# An antibody Fv against a tautomerase

The starting design is an antibody Fv whose heavy chain lies along a helix of the target, a tautomerase, while its light chain covers the helix's end and the following loop. All structures and binding changes here are computational predictions, not experimental observations.

Target: MPYVNIKITKEGATAEQKAELISGVTQLLRDVLNKNPATTVVVIDEVETDNWGIGGETVTVLRQQAALKQQDQ

Starting design: VH: EVQLQQSGAELVRPGASVKLSCKASGYTFKRNRMHWVKQTPVHGLEWIGAIFPLLGYTVYNQKFKGKATLTADISSTTAYMELRSLTSEDSAVYFCISDILGTGIDYWGQGTTLTVSS VL: DIVMTQSPSSLAVSAGEKVTLSCKSSQSLSDDDDEFIEVAWYQQKPGLSPTLLIYWASTRYSGVPDRFTGSGSGTDFTLTITSVQAEDLAVYYCKQAKNGWTFGGGTKLEIK

A model of the two together, with the target as the first chain:
């Protein structure tokens, strides 16, 4: 019974995009490992950018820093 | 109201290729596999392969690798099967089948008769 | 490849009789979850496409009469038709979907 967890930052993924992720991953497990789709579980966790850190900095801040660099170019 | 409308009967010569079509409606075409099956009196029902339209992934019965090529057009919700290097062994009724992901349920097209004759 | 061996190849019965069709797989089709065994049964009436009767070994598809019952697990699967009707004249196929698709050879049912 496969379990797949997809963690992404909450940046506007639509319901249709999430449905495509769920069906795509489920089908991949069928095609590669012959896993039964009826018992394949897929969970998508959307994590606020304030709750996601890289190198000691939140994604919220990293996005702001990237936007400021684009304005200076 | 799942409906699979297959293209009409084909009469072709040995050595040629043919492309059969299957127009789908009544379900989410791009997120469900489309299968193809060959039916003959001698061999019964034989699975050819399947395509997952969203990603273009295909899986084939090894017997039909090199014979069949499966494609799908999401914008027209149409699946295709091309059969190459036709011989009389390829004469059969061919079905497309929509496999509704996770449900165990499938729906069959009406079949396309292919006759390969000199 | 998983082989599906179907028996009998044909039979004829009177209306109202009970029939049992057998389908045996060359390897177990049961996983840890026997509720979703990937075995299906199809009915093909003369000149028509196959239609789904049973999926997950024992679940009747919507609109299929109660006289059709699927059962089995492991390698042994059965389609039972109680009180056969004239409209049940067809060829019946089993199919596994655990690893690719493989069909049984079919059982032709005739009504005397």
């Amino acid at each position: 019974m496969p379990y797949v967890n997809i963690k992404i930052t909450k940046e506007g993924a639509t319901a249709e995009q999430k449905a495509e992720l769920i069906s795509g991953v489920t089908q991949l497990l069928r095609d590669v490992l012959n896993k039964n789709p009826a018992t394949t579980v897929v969970v998508i966790d959307e994590v606020e950018t304030d709750n996601w850190g890289i190198g000691g900095e939140t994604v919220t801040v990293l996005r702001q820093q990237a936007a400021l660099k684009q304005q200076d170019q | 109201e799942v409906q699979l409308q297959q293209s009409g009967a084909e009469l072709v010569r040995p050595g040629a290729s043919v492309k059969l079509s299957c127009k789908a409606s009544g379900y989410t075409f791009k997120r469900n596999r489309m299968h193809w099956v060959k039916q003959t009196p001698v061999h019964g029902l034989e699975w050819i392969g399947a395509i997952f339209p969203l990603l273009g992934y295909t899986v084939y019965n090894q017997k039909f690798k090199g014979k069949a090529t499966l494609t799908a057009d999401i914008s027209s919700t149409t699946a295709y099967m091309e059969l190459r290097s036709l011989t009389s062994e390829d004469s059969a009724v061919y079905f497309c089948i929509s496999d509704i992901l996770g449900t165990g349920i499938d729906y069959w097209g009406q079949g396309t008769t292919l006759t390969v004759s000199s | 490849d998983i082989v599906m061996t179907q028996s009998p190849s044909s039979l004829a019965v009177s209306a109202g009789e009970k029939v049992t069709l057998s389908c045996k797989s060359s390897q177990s089709l049961s996983d840890d979850d026997d509720e979703f065994i990937e075995v299906a049964w199809y009915q093909q009436k003369p000149g028509l496409s196959p239609t789904l009767l049973i999926y997950w070994a024992s679940t009747r598809y919507s609109g299929v009469p109660d006289r059709f019952t699927g059962s089995g697990s492991g390698t042994d699967f059965t389609l039972t038709i109680t009180s056969v009707q004239a409209e049940d004249l067809a060829v019946y196929y089993c199919k596994q979907a655990k690893n690719g698709w493989t069909f049984g050879g079919g059982t032709k049912l005739e009504i005397k």

Binder residues carry H: or L: and are numbered sequentially along each chain; target residues have no prefix. H:K30, H:R31 and H:R33 pair with the helix's acidic E16, E20 and D31, and L:E38 pairs with R30. L:F36 and L:W56 rest on the loop around A38. Each variant is compared with the template, the best design so far.

## W to K at position L:56

L:W56, in CDR-L2, lies against A38. Lysine here is predicted to be damaging. The variant has no reliable pose, but a flexible, charged chain is probably a poor substitute for a broad ring over alanine's methyl group.

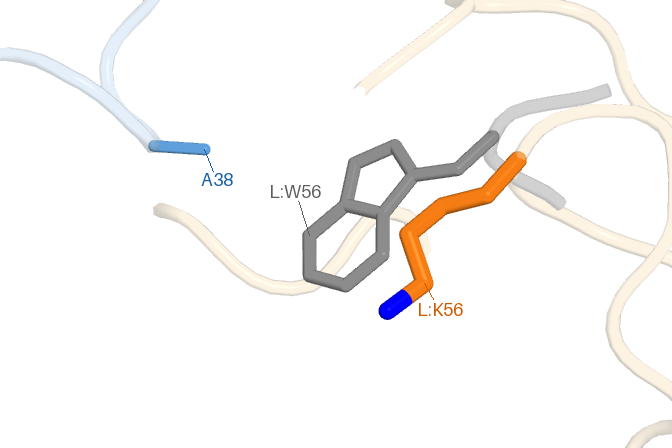
The W to K mutation at L:56 beside A38, with the old side chain gray, the new one orange and target residues blue. These views use one predicted model apiece and draw its polar contacts as dashes; the discussion ignores those that don't recur across predictions.

## K to G at position L:98

L:K98, in CDR-L3, hydrogen-bonds to R30 through its backbone. The glycine variant is predicted to bind better and becomes the template. Glycine only grazes R30 and N34, but neighboring L:N99 now contacts D31, bonds to its backbone, and uses its own backbone to bond to N34. H:R33 also loses its close approach to the like-charged R30. Glycine's flexibility may let the loop settle more favorably.

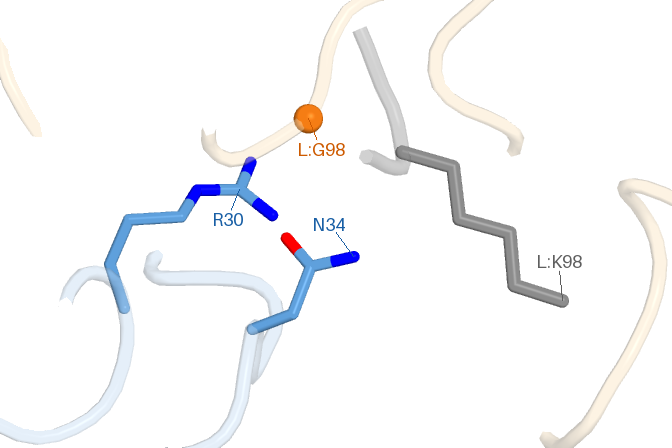
The K to G mutation at L:98, with R30 and N34.

## L to F at position H:101

H:L101, in CDR-H3, nestles against S23, T26 and P37. Phenylalanine is predicted to bind worse. The ring trades S23 for Q27, and H:R33 again approaches R30, suggesting that the extra bulk disturbs the fit.

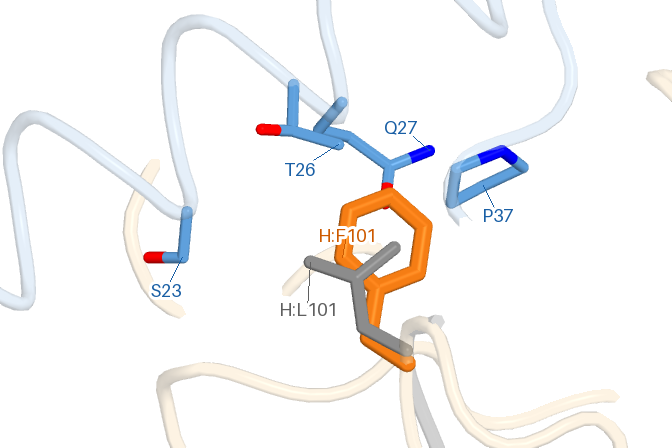
The L to F mutation at H:101, with S23, T26, Q27 and P37.

## L to I at position H:55

H:L55, in CDR-H2, just brushes G24. The prediction for isoleucine is damaging. It makes no lasting target contact, and L:N99 no longer rests against D31. Such small changes do not clearly explain the result.

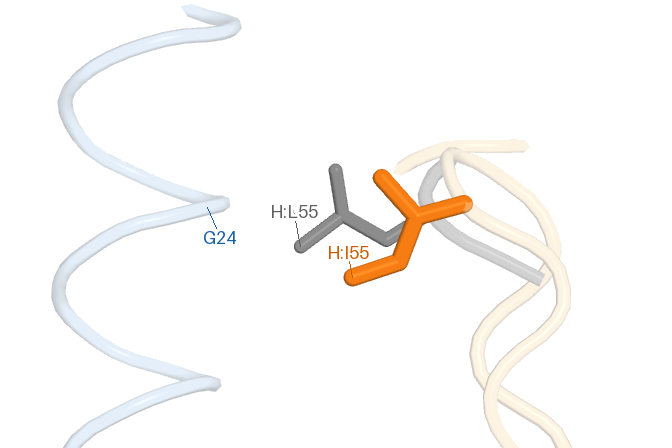
The L to I mutation at H:55, with G24.

## F to I at position H:52, L to I at H:55 and E to R at L:38

In the template, H:F52 covers S23, G24 and Q27, H:L55 skims G24, and L:E38 in CDR-L1 forms a salt bridge with R30 while touching N36. Together the mutations are predicted to be severely damaging. H:I52 keeps only Q27, and H:I55 has no stable contact. L:R38 bonds to the backbone of N34 and K35 but puts positive charge beside R30. That repulsion is a plausible cause, though the three effects cannot be separated.

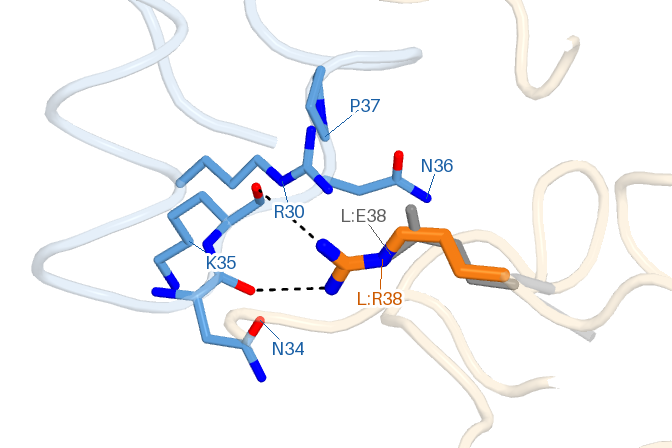
The E to R mutation at L:38, with R30, N34, K35, N36 and P37.

## G to A at position L:98

L:G98 lightly touches R30 and N34. With alanine, predicted binding is worse. The backbone bond to R30 returns, but L:N99 loses its D31 contacts and its backbone bond to N34, gaining a different bond to N34 instead. Even a methyl group seems to upset the loop's arrangement.

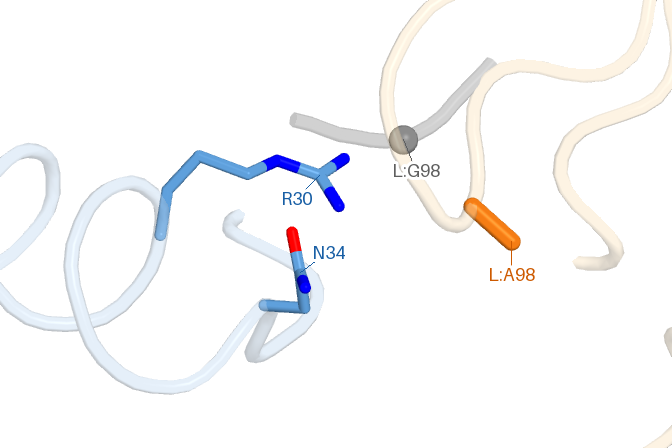
The G to A mutation at L:98, with R30 and N34.

## G to R at position L:98

The same glycine, at the edge of R30 and N34, becomes arginine. This too is predicted to be damaging. Again the backbone bonds to R30 while L:N99 loses its hydrogen bonds to D31 and N34. Lysine, alanine and arginine all trail glycine, which points to backbone shape more than charge.

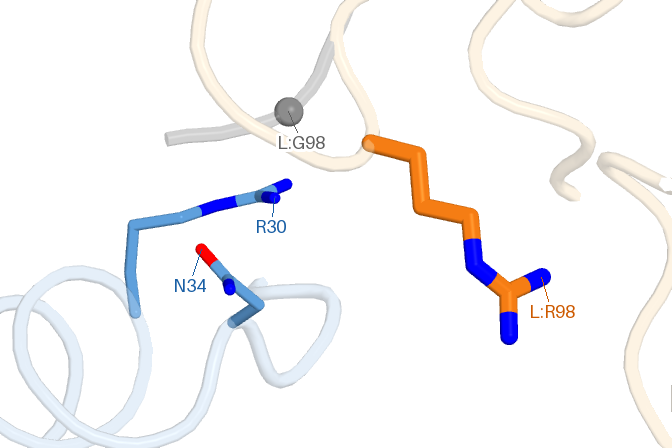
The G to R mutation at L:98, with R30 and N34.

## E to Q at position L:38

L:E38 pairs with R30 and lies against N36. The glutamine variant is predicted to bind worse. It keeps the N36 contact but loses the salt bridge. H:D99 pairs with R30 instead, apparently without making up the loss, and H:R33 moves near R30. Because glutamine is so close to glutamate in shape, charge likely matters here.

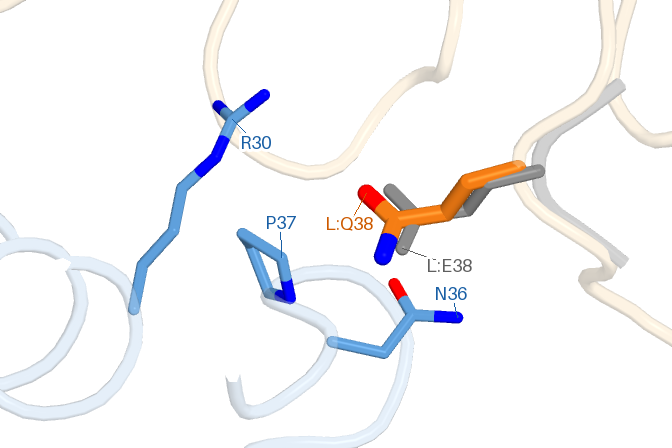
The E to Q mutation at L:38, with R30, N36 and P37.

## E to S at position L:38

Serine replaces the same glutamate, the partner of R30 and N36. A large drop in binding is predicted. H:D99 again takes up R30, but serine hardly reaches N36. Losing length as well as charge may explain why it fares worse than glutamine.

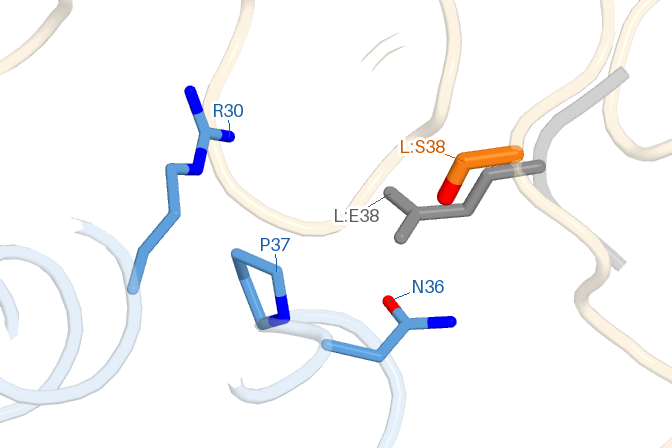
The E to S mutation at L:38, with R30, N36 and P37.

## R to G at position H:31, L to I at H:54 and E to I at L:38

H:R31, in CDR-H1, forms a salt bridge with E16 and stretches across A19, E20 and S23. H:L54 leans on E20, and L:E38 holds R30 and N36. The combination is predicted to bind far worse. No dependable pose emerges. Removing two salt-bridging residues is a likely burden, but no single mutation can be blamed.

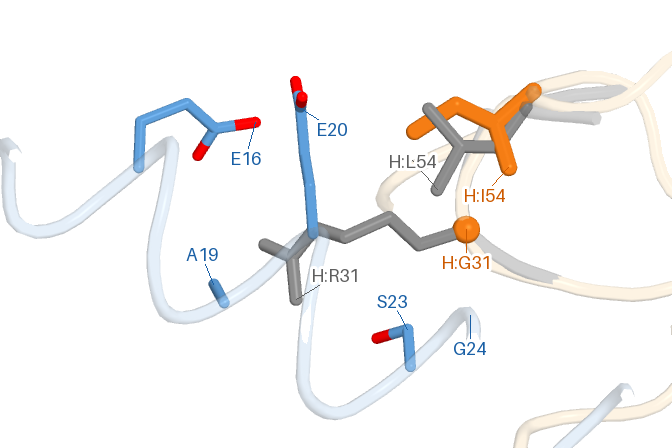
The R to G mutation at H:31 and L to I at H:54, laid onto the template's pose, with E16, A19, E20, S23 and G24.

## L to H at position H:54

H:L54, in CDR-H2, rests against E20. Histidine is predicted to be damaging. It still meets E20, while H:R33 nears R30 and L:N99 loses some contact with D31. The local contacts offer no clear explanation.

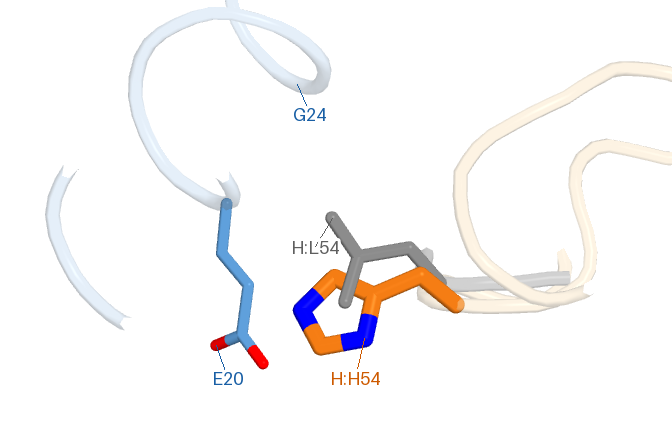
The L to H mutation at H:54, with E20 and G24.

## R to V at position H:31

H:R31 reaches past S23, E20 and A19 to pair with E16. Valine alone is predicted to be highly damaging. It retains only S23, adding a backbone hydrogen bond there. Arginine probably contributes both its charged tip and a long stem that covers the helix.

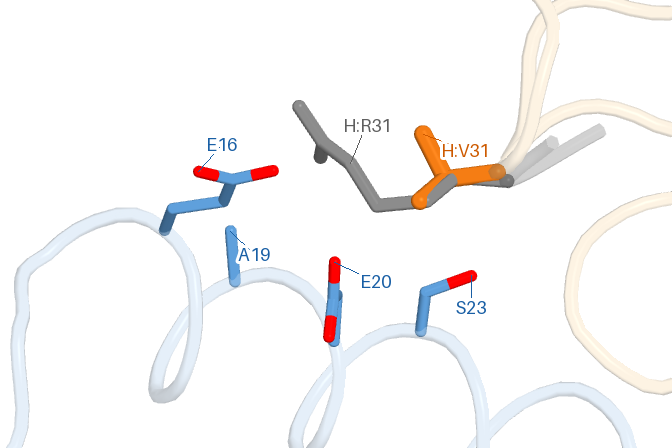
The R to V mutation at H:31, with E16, A19, E20 and S23.

## R to K at position H:33

H:R33, in CDR-H1, lies against Q27 and forms a salt bridge with D31. Lysine is predicted to be advantageous, and this variant becomes the template. Both contacts persist, while H:Y57 gains a hydrogen bond to D31, H:L101 reaches Q27 and L:N99 leans on N34. The smaller charged group may give these neighbors room.

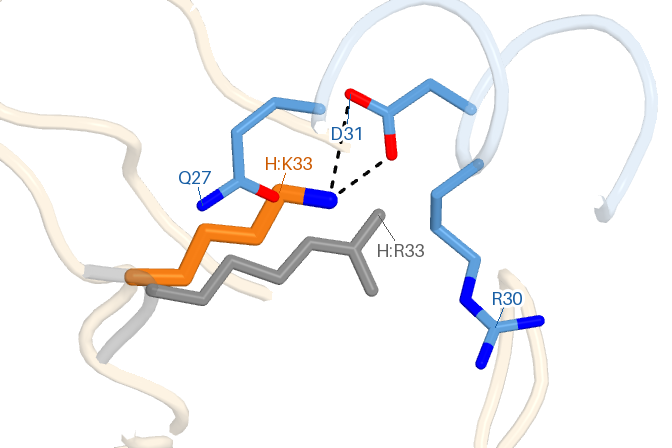
The R to K mutation at H:33, with Q27, R30 and D31.

## R to I at position H:31, N to F at H:32 and G to W at L:98

H:R31 spans the helix from E16 to S23, H:N32 grazes Q27, and L:G98 skims R30 and N34. Predicted binding is much worse with these three mutations. The variant cannot be placed with confidence. The outcome fits the single mutations at H:31 and L:98, while the effect of H:F32 remains unknown.

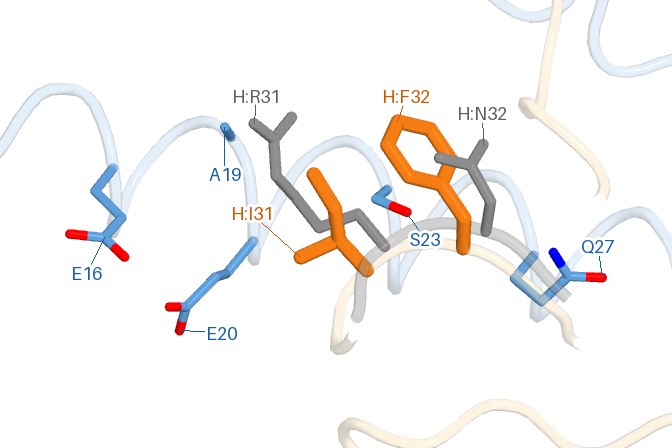
The R to I mutation at H:31 and N to F at H:32, with E16, A19, E20, S23 and Q27.

## K to R at position H:33, Y to R at H:57 and D to E at H:99

H:K33 meets Q27 and pairs with D31. H:Y57, in CDR-H2, touches and hydrogen-bonds to D31, while H:D99, in CDR-H3, has no lasting target contact. This variant is predicted to bind better, and all three mutations enter the template. H:R33 keeps lysine's contacts, H:R57 lies against L28 and adds a second salt bridge to D31, and H:E99 remains out of steady contact. Nearby, H:F52 gains S23 and H:L55 settles onto G24. The added bridge may explain the gain, but no variant isolates it.

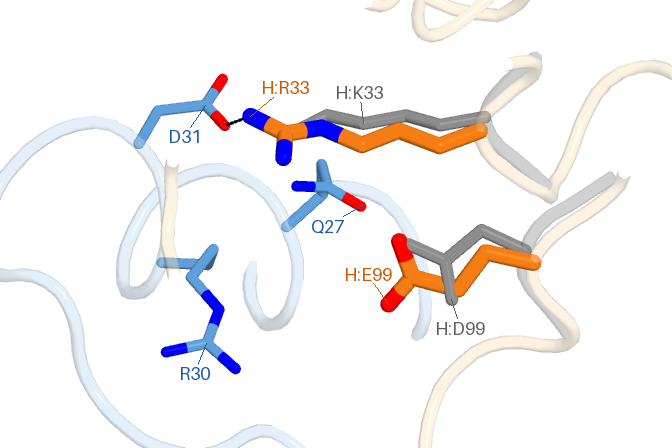
The K to R mutation at H:33 and D to E at H:99, with Q27, R30 and D31.

## D to E at position L:31

L:D31, in CDR-L1, makes no persistent contact with the target. Glutamate is predicted to be tolerated, with binding about the same, so the template stays. It also lacks a steady contact, as might be expected of a conservative mutation outside the interface.

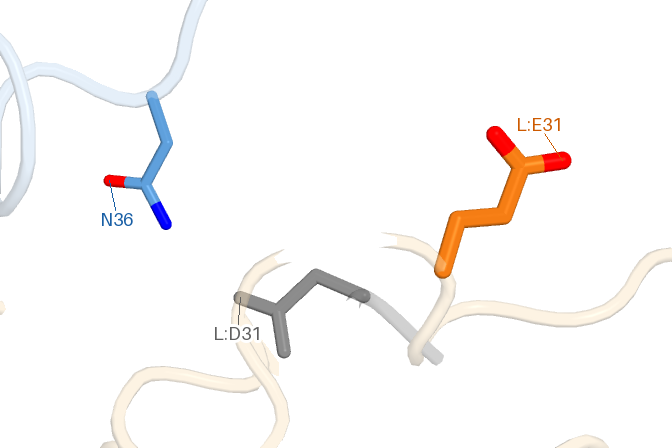
The D to E mutation at L:31, with N36.

## The best design and what the target favors

The best design carries K to G at position L:98, Y to R at H:57 and D to E at H:99, with H:33 back at its original arginine. It is predicted to bind far better than the start, with a confidently modelled interface.

Final design: VH: EVQLQQSGAELVRPGASVKLSCKASGYTFKRNRMHWVKQTPVHGLEWIGAIFPLLGRTVYNQKFKGKATLTADISSTTAYMELRSLTSEDSAVYFCISEILGTGIDYWGQGTTLTVSS VL: DIVMTQSPSSLAVSAGEKVTLSCKSSQSLSDDDDEFIEVAWYQQKPGLSPTLLIYWASTRYSGVPDRFTGSGSGTDFTLTITSVQAEDLAVYYCKQAGNGWTFGGGTKLEIK

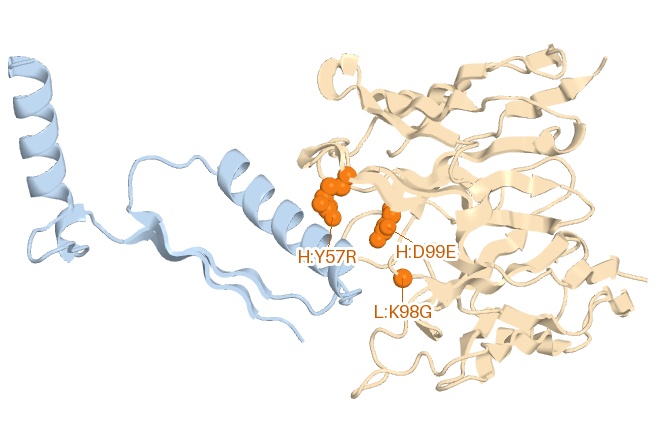
The final complex, with the target pale blue, the binder pale orange and side chains that differ from the start as orange spheres.

The predictions favor matching the helix's charges. E16 and E20 are met by long basic residues at H:30 and H:31, with arginine at H:31 especially costly to lose. D31 takes lysine or arginine at H:33 and, in the best combination, arginine at H:57. R30 favors glutamate at L:38, which also reaches N36.

Around these pairs, the predictions favor leucines at H:54, H:55 and H:101, tryptophan at L:56 over A38, and glycine at L:98, which appears to let L:N99 engage D31 and N34. H:F52 and L:F36 supply further aromatic contacts, though neither is tested alone. The mutations to avoid are those that shorten H:31, remove the charge at L:38, enlarge H:101, put lysine at L:56 or add a side chain at L:98.